# Shaping a minibinder against L-ectoine synthase

Target, bacterial L-ectoine synthase: MIVVDKNDLLGTARDAAGPGWSSLRLLVKSDGMGFSMTETKVMPGTVLDLEYKHHIEACYCLSGSGRIVETDTGVEHVITPGVLYAPNAHDAHQVIVEGDVPFHLICVFSPALQGDEVHGPDGSYASS

Starting binder, 64 residues: NRIRTRVTRSALMLGRLEWRIERLEARPGSAEAEAELAELRRRRAAVLARAKDDKDIITVEYDQ

Folding the sequences together gives this model.
């Protein structure tokens, strides 16, 4: 049985961050679930260009709002609390934060992400 | 995997403020910690108010 309190993850290797985003690693590959799970925040003024070539993803919006743009088609999806989006074909896409609050998501990846890098809150890379 | 982040300077500052705020909120506060939290929340609001006008872009990308 795995039970995770996110407050125990703060400041640990599972508390990953980059410029304009943070990602708490709730479940990782070593947990043996066959998938990984994160709690992710993306800040206003951030655009992510993403392509996961070997993973599918599902992301559920807890708060804030975002716009997902499919890179190949230009199709846009508005994501608000209670809405899920899922790049189920390794879809290249953009995540664009709308409004003035963080875009707050629960994200699942299958197969699990490795995620060996640790980033500081200022967006710098840190090797450990 | 291919990941590129385009972030304004405001978004970078918001990330730092949000991180510190969350850490302070996660534990019982002293008077000093509560004062710091109030100041950080005020700074977050000020940065958010300017965010729409911020045009300084930082690009970070990496492959895995």

The site centers on an exposed strand edge, target Gly45 to Glu51, which pairs with the binder's first strand. Nearby, target Pro19, Trp21, Leu48 and Leu50 offer nonpolar surface, while target Lys41 and Met43 face the binder's first helix. All structures and binding effects here are computed and would need checking by experiment. Each round makes swaps in the running best binder.

## Round 1: threonine 5 to valine, aspartate 63 to arginine

What does a swap in each strand do?

Prediction: The effect is positive, and both swaps stay. Val5 keeps threonine's contacts with target Pro19 and Leu48 and adds Trp21; replacing a hydroxyl with a methyl plausibly suits this nonpolar patch. Position 63, previously free, only grazes target Asp122, and binder Tyr62 loses target Tyr125. Neither swap is tested alone.

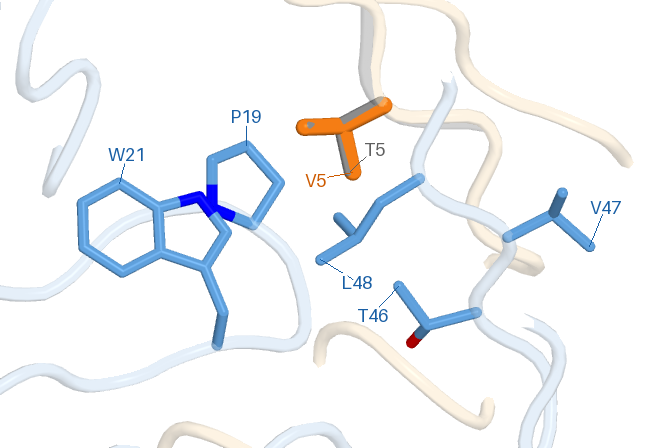
Threonine 5 to valine, with the old side chain gray, the new one orange, and target residues, including Pro19, Trp21 and Leu48, blue. Here and below, any dashes link polar atoms that lie close in one sampled model; the text follows the consensus of the predictions, so the two can differ.

## Round 2: isoleucine 3 to methionine, leucine 12 to valine, lysine 52 to proline

How do changes across the first strand and both helices fare?

Prediction: Together they have a positive effect and join the running best. Flexible Met3 retains target Leu50 and also reaches Trp21, perhaps filling the patch better. Val12 meets target Pro19 as leucine did, and position 52 stays off the interface.

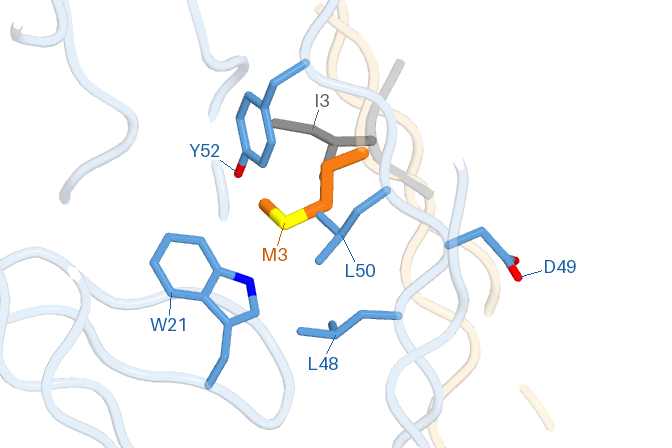
Isoleucine 3 to methionine, near target Trp21 and Leu50.

## Round 3: asparagine 1 to arginine, arginine 4 to histidine

What follows from altering the first strand's polar residues?

Prediction: The effect is negative, so neither is kept. Asn1 rests against target Tyr52 and hydrogen-bonds to the Lys53 backbone, whereas Arg1 only skims the surface. His4 preserves the backbone bond to target Asp49 but loses arginine's packing there. Either loss could matter.

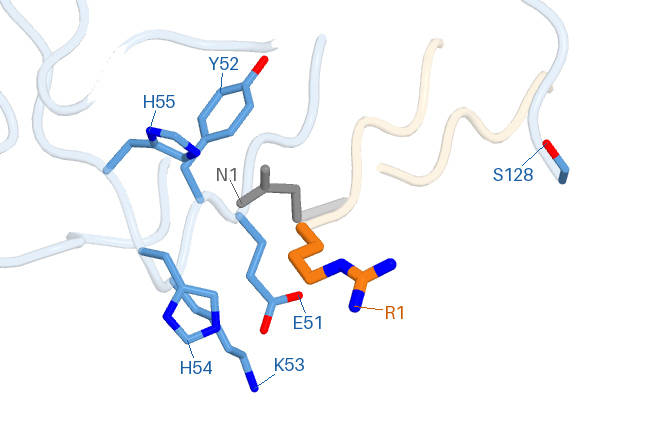
Asparagine 1 to arginine, beside target Glu51, Tyr52 and Lys53.

## Round 4: methionine 3 to arginine, alanine 11 to leucine

What happens with added charge on the first strand and added bulk on the first helix?

Prediction: The effect is strongly negative, and both are dropped. The binder can no longer be placed reliably, so its new contacts are unknown. Arginine may bring charge against target Trp21 and Leu50, or leucine may crowd target Gly45, where alanine fitted.

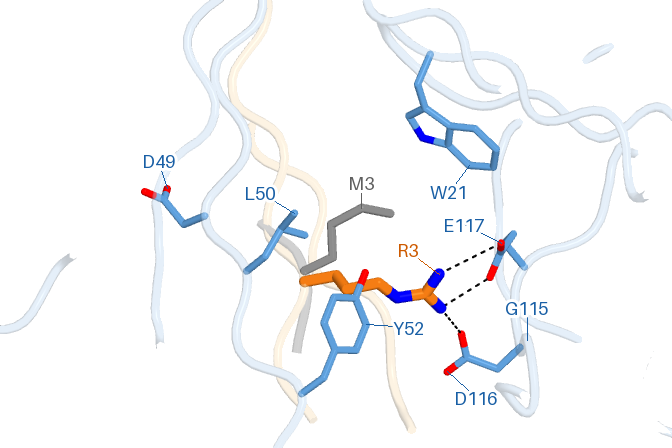
Methionine 3 to arginine, with target Trp21, Leu50 and Tyr52.

## Round 5: methionine 3 to tryptophan, alanine 46 to glutamate

How does an aromatic ring fare alongside a second-helix acid?

Prediction: The effect is about neutral, and the running best stands. Trp3 covers target Trp21 and Leu50 as methionine does, suggesting that extra bulk adds little. Position 46 makes no lasting target contact either way.

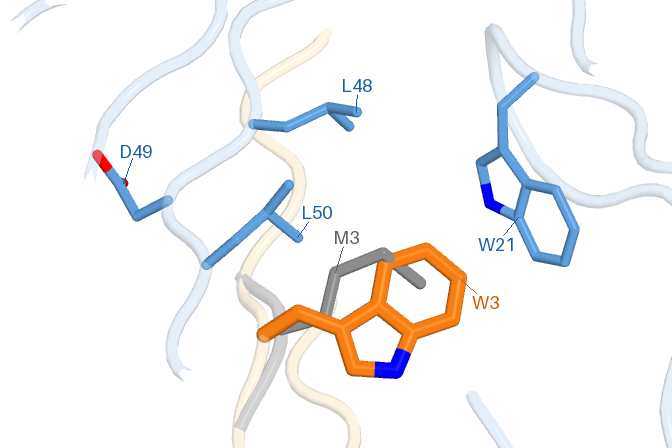
Methionine 3 to tryptophan, near target Trp21 and Leu50.

## Round 6: valine 60 to isoleucine, glutamine 64 to methionine

What does a greasier second strand do?

Prediction: There is essentially no effect, and neither swap stays. Ile60 keeps target Pro19 and adds Pro121. Where glutamine only brushed the target's tail, Met64 lies against target Tyr52, Glu117 and Val118, with a backbone bond to Glu117. These added contacts bring no clear predicted gain.

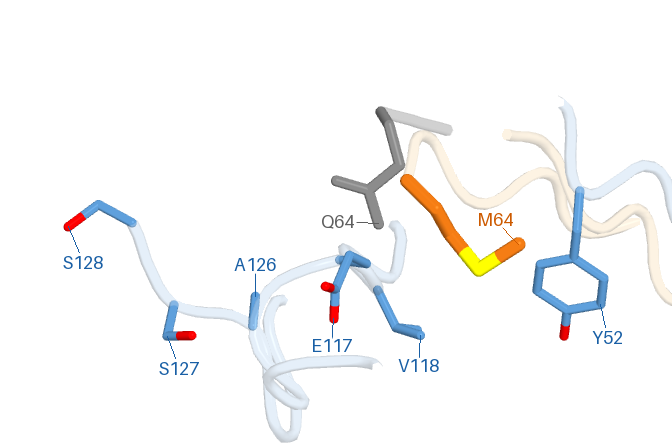
Glutamine 64 to methionine, with target Tyr52, Glu117 and Val118.

## Round 7: arginine 6 to leucine, threonine 8 to glutamine

How does the paired strand respond to these swaps?

Prediction: The effect is negative; both are discarded. Backbone pairing survives, and Gln8 still meets target Gly45, but Leu6 loses arginine's packing with target Val47 and salt bridge to Asp49. Binder Arg4 takes up that bridge, while binder Glu18 loses its own to target Lys41, so the cost may be spread out.

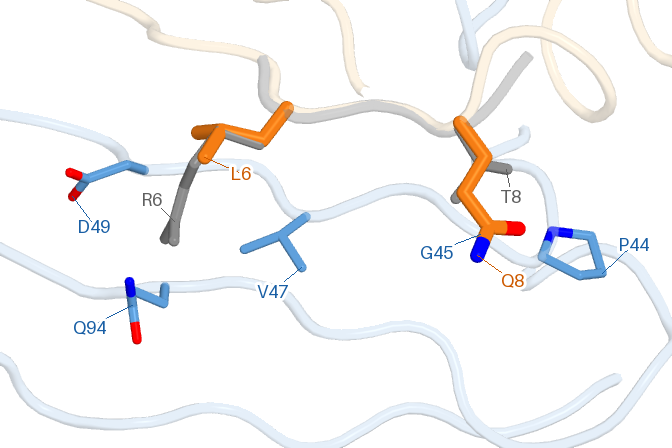
Arginine 6 to leucine and threonine 8 to glutamine, along target Gly45, Val47 and Asp49.

## Round 8: arginine 6 to alanine, glutamine 64 to glutamate

What about a small strand residue and an acidic final residue?

Prediction: A negative effect leaves the running best unchanged. Ala6 keeps only the backbone bond to target Val47, and position 64 remains loosely engaged. Binder Arg23 also loses target Leu10 and Asp15, so position 6 may not be responsible alone.

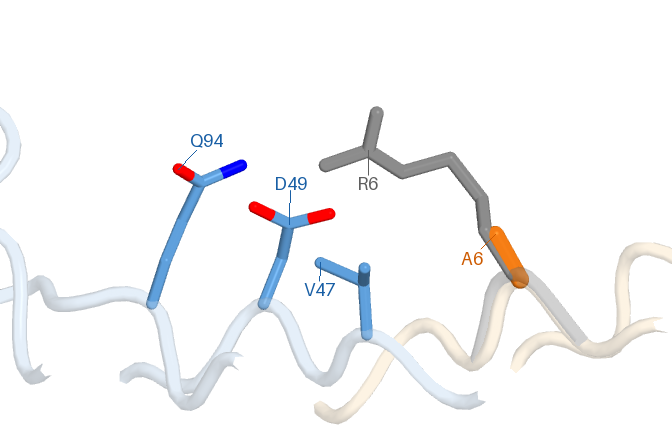
Arginine 6 to alanine, beside target Val47, Asp49 and Gln94.

## Round 9: alanine 46 to glutamate, arginine 63 to asparagine

Does shifting charge on the second helix and second strand matter?

Prediction: The effect is positive, and both are carried forward. Position 46 remains off the interface, while position 63 trades a glancing contact with target Ala126 for one with Glu117. The contacts do not explain the gain.

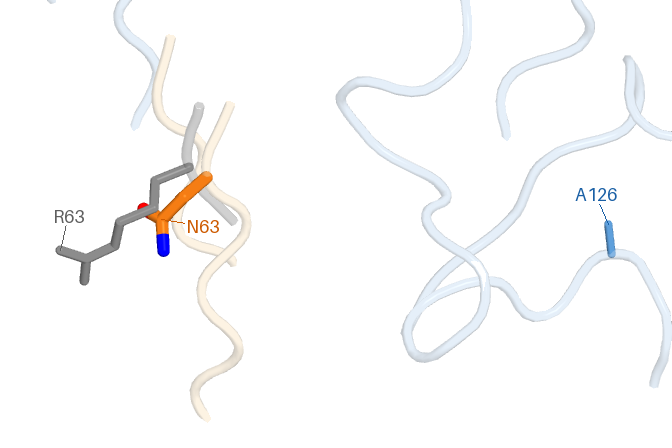
Arginine 63 to asparagine, with target Ala126.

## Round 10: tryptophan 19 to histidine, alanine 26 to leucine, tyrosine 62 to proline

What comes of reshaping the first helix and second strand together?

Prediction: The combined effect is negative, and none stays. His19 retains target Asp15 but loses Ala126, while Leu26 sits more fully against target Lys6, Asn7 and Leu10. Pro62 meets target Gly123 but gives up tyrosine's contacts with Trp21 and Val118. Lacking a backbone NH, proline may also disturb the strand.

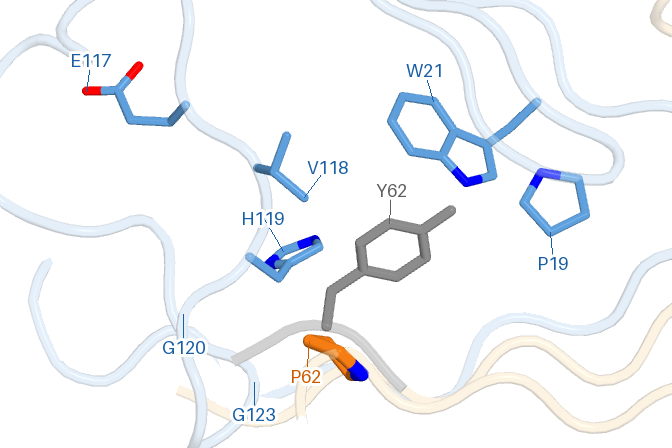
Tyrosine 62 to proline, near target Trp21, Val118 and Gly123.

## Round 11: valine 7 to alanine, isoleucine 58 to valine

What does trimming a side chain on each strand do?

Prediction: The pair has a positive effect and is kept. Ala7 retains target Pro19 but releases Thr46, and position 58 has no persistent contact in this comparison. Binder Glu22 gains target Leu10, so the binder may settle differently, though the cause is unclear.

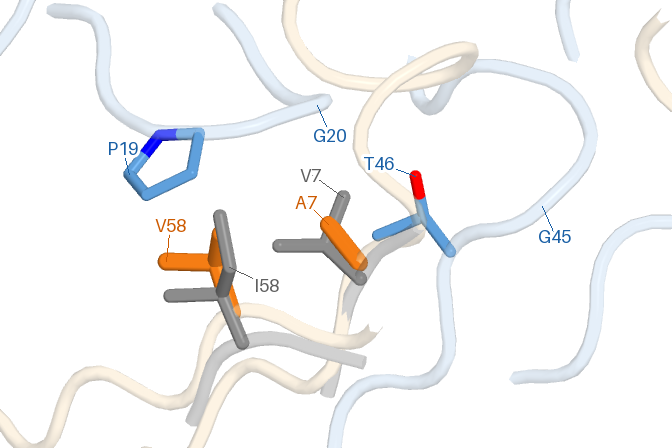
Valine 7 to alanine and isoleucine 58 to valine, with target Pro19 and Thr46.

## Round 12: arginine 2 to asparagine, valine 5 to methionine, glutamate 18 to tyrosine

How do these first-strand and first-helix swaps fare?

Prediction: The effect is strongly negative, and all are dropped. Asn2 keeps the backbone bond to target Glu51. Met5 gains target Pro19 and Thr46 but loses Trp21, and Tyr18 stays on target Met43 but forfeits the salt bridge to Lys41. Poorer strand fit and lost charge pairing are both plausible causes.

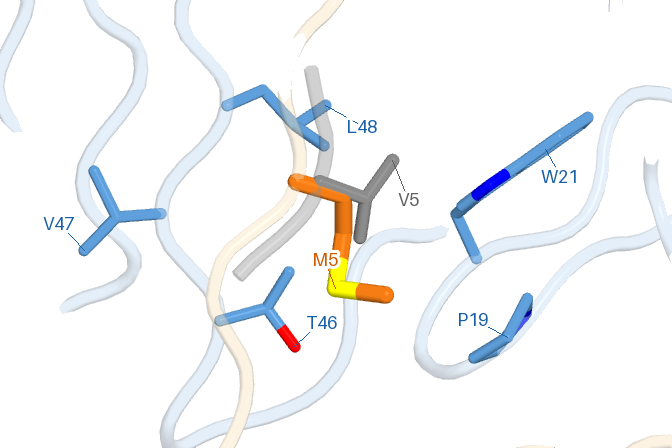
Valine 5 to methionine, among target Pro19, Trp21, Thr46 and Leu48.

## Round 13: arginine 6 to glutamine, tyrosine 62 to arginine

What if the first strand loses an arginine and the second gains one?

Prediction: The running best stands, as the effect is negative. Gln6 keeps its backbone pairing but loses the bridge to target Asp49. Arg62 leaves target Trp21 and Val118 for Tyr125, suggesting, as in round 10, that a ring suits this spot.

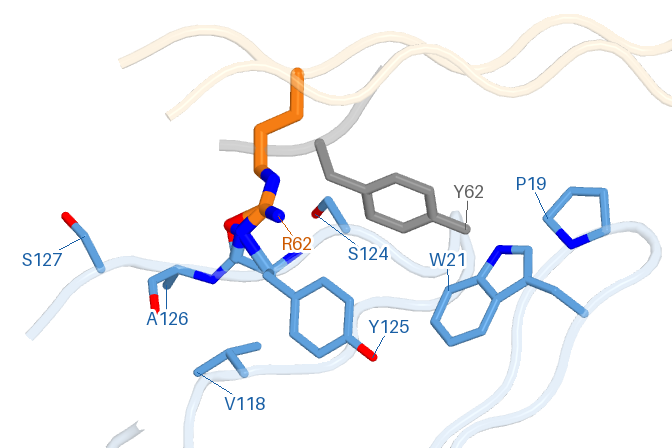
Tyrosine 62 to arginine, near target Trp21, Val118 and Tyr125.

## Round 14: glutamate 18 to lysine, arginine 23 to lysine

How do lysines fare at these first-helix positions?

Prediction: Their effect is strongly negative, and neither stays. Lys18 replaces the salt bridge to target Lys41 with a like charge, making repulsion a likely cause. Lys23 meets target Leu10 more closely than arginine did, but the helix loses polar links to target Asp15 and Lys6.

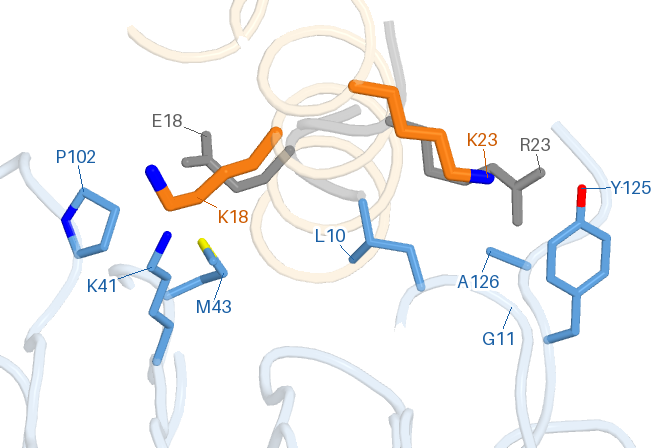
Glutamate 18 to lysine and arginine 23 to lysine, with target Leu10, Lys41 and Met43.

## Round 15: arginine 6 to valine, glutamate 22 to aspartate

What do shorter side chains on the first strand and helix do?

Prediction: The effect is roughly neutral; neither is adopted. Val6 loses the bridge to target Asp49, which binder Arg4 picks up. Asp22 keeps target Lys41 but loses Lys6 and Leu10. Arg6 thus seems replaceable, perhaps because branched valine favors strands.

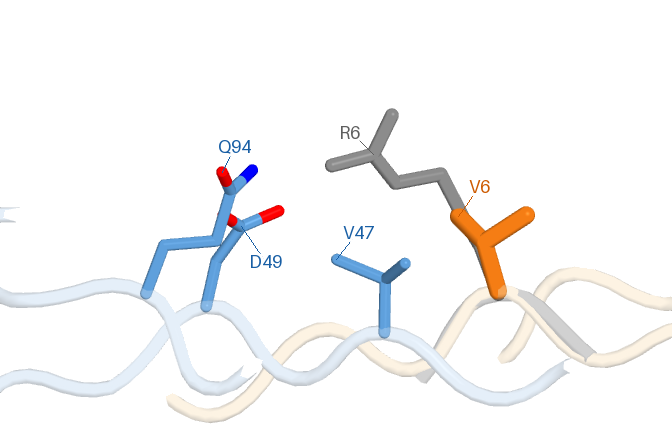
Arginine 6 to valine, beside target Val47 and Asp49.

## Round 16: leucine 17 to isoleucine, tryptophan 19 to lysine

What follows from these swaps midway along the first helix?

Prediction: A positive effect brings both into the running best. Lys19 turns tryptophan's hydrogen bond with target Asp15 into a salt bridge, and binder Arg23 gains target Leu10. Charge pairing may help, though position 17, off the interface throughout, could also contribute.

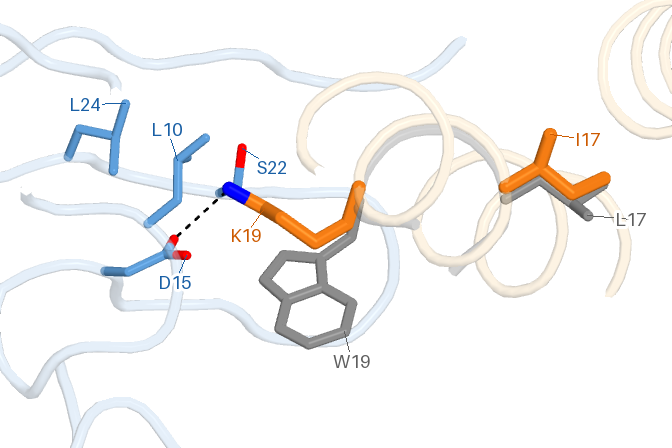
Tryptophan 19 to lysine and leucine 17 to isoleucine, with target Leu10 and Asp15.

## Round 17: methionine 3 to valine, lysine 19 to asparagine

How do smaller residues fare at these strand and helix positions?

Prediction: The effect is close to neutral, and the running best stays. Val3 keeps target Leu50 and trades Trp21 for Tyr52. Asn19 loses the bridge to target Asp15, so that bridge is either dispensable or offset by the other swap.

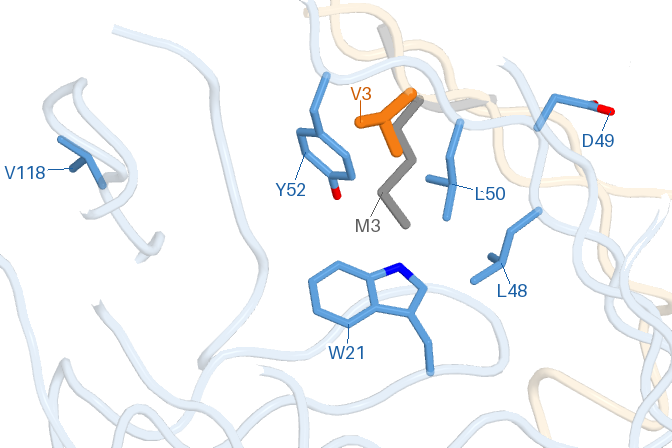
Methionine 3 to valine, near target Trp21, Leu50 and Tyr52.

## Round 18: asparagine 1 to tyrosine, valine 5 to methionine

What do larger residues on the first strand do?

Prediction: The effect is strongly negative, and both are rejected. Tyr1 stays on target Tyr52 but moves its hydrogen bond from the Lys53 backbone to that of Glu117. Met5 keeps target Trp21 and Leu48 and adds Pro19 and Thr46. With round 12, this hints that methionine is too long here, although it is never tested alone.

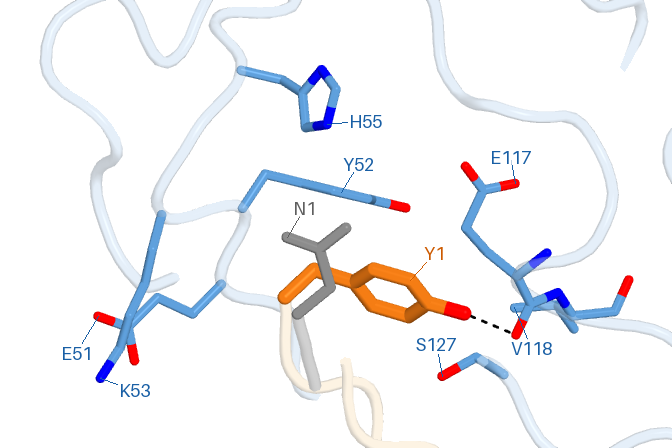
Asparagine 1 to tyrosine, with target Tyr52, Lys53 and Glu117.

## What this target wants

The overall best, from round 16: NRMRVRATRSAVMLGRIEKRIERLEARPGSAEAEAELAELRRRRAEVLARAPDDKDIVTVEYNQ

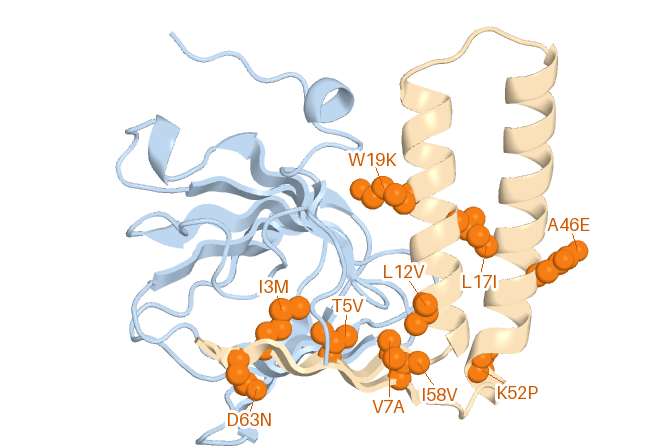
The final complex, with the target pale blue, the binder pale orange, and side chains that differ from the start as orange spheres.

This design is predicted to be far better than the start, with a confidently modelled interface. It carries Met3, Val5, Ala7, Val12, Ile17, Lys19, Glu46, Pro52, Val58 and Asn63.

The predictions favor a binder strand whose positions 2, 4, 6 and 8 pair with the target's backbone, with an arginine near target Asp49. They favor asparagine at binder position 1, a nonpolar residue at 3, compact valine at 5, a small residue at 7, and tyrosine at 62 beside target Trp21. On the helix, they favor acids at 18 and 22 near target Lys41, and accept lysine at 19 opposite target Asp15.

They disfavor designs with arginine at 3 plus leucine at 11, methionine at 5, lysine or tyrosine at 18, or proline or arginine at 62. Because swaps always come in groups, each preference is an inference, and extra contacts alone do not ensure better predicted binding.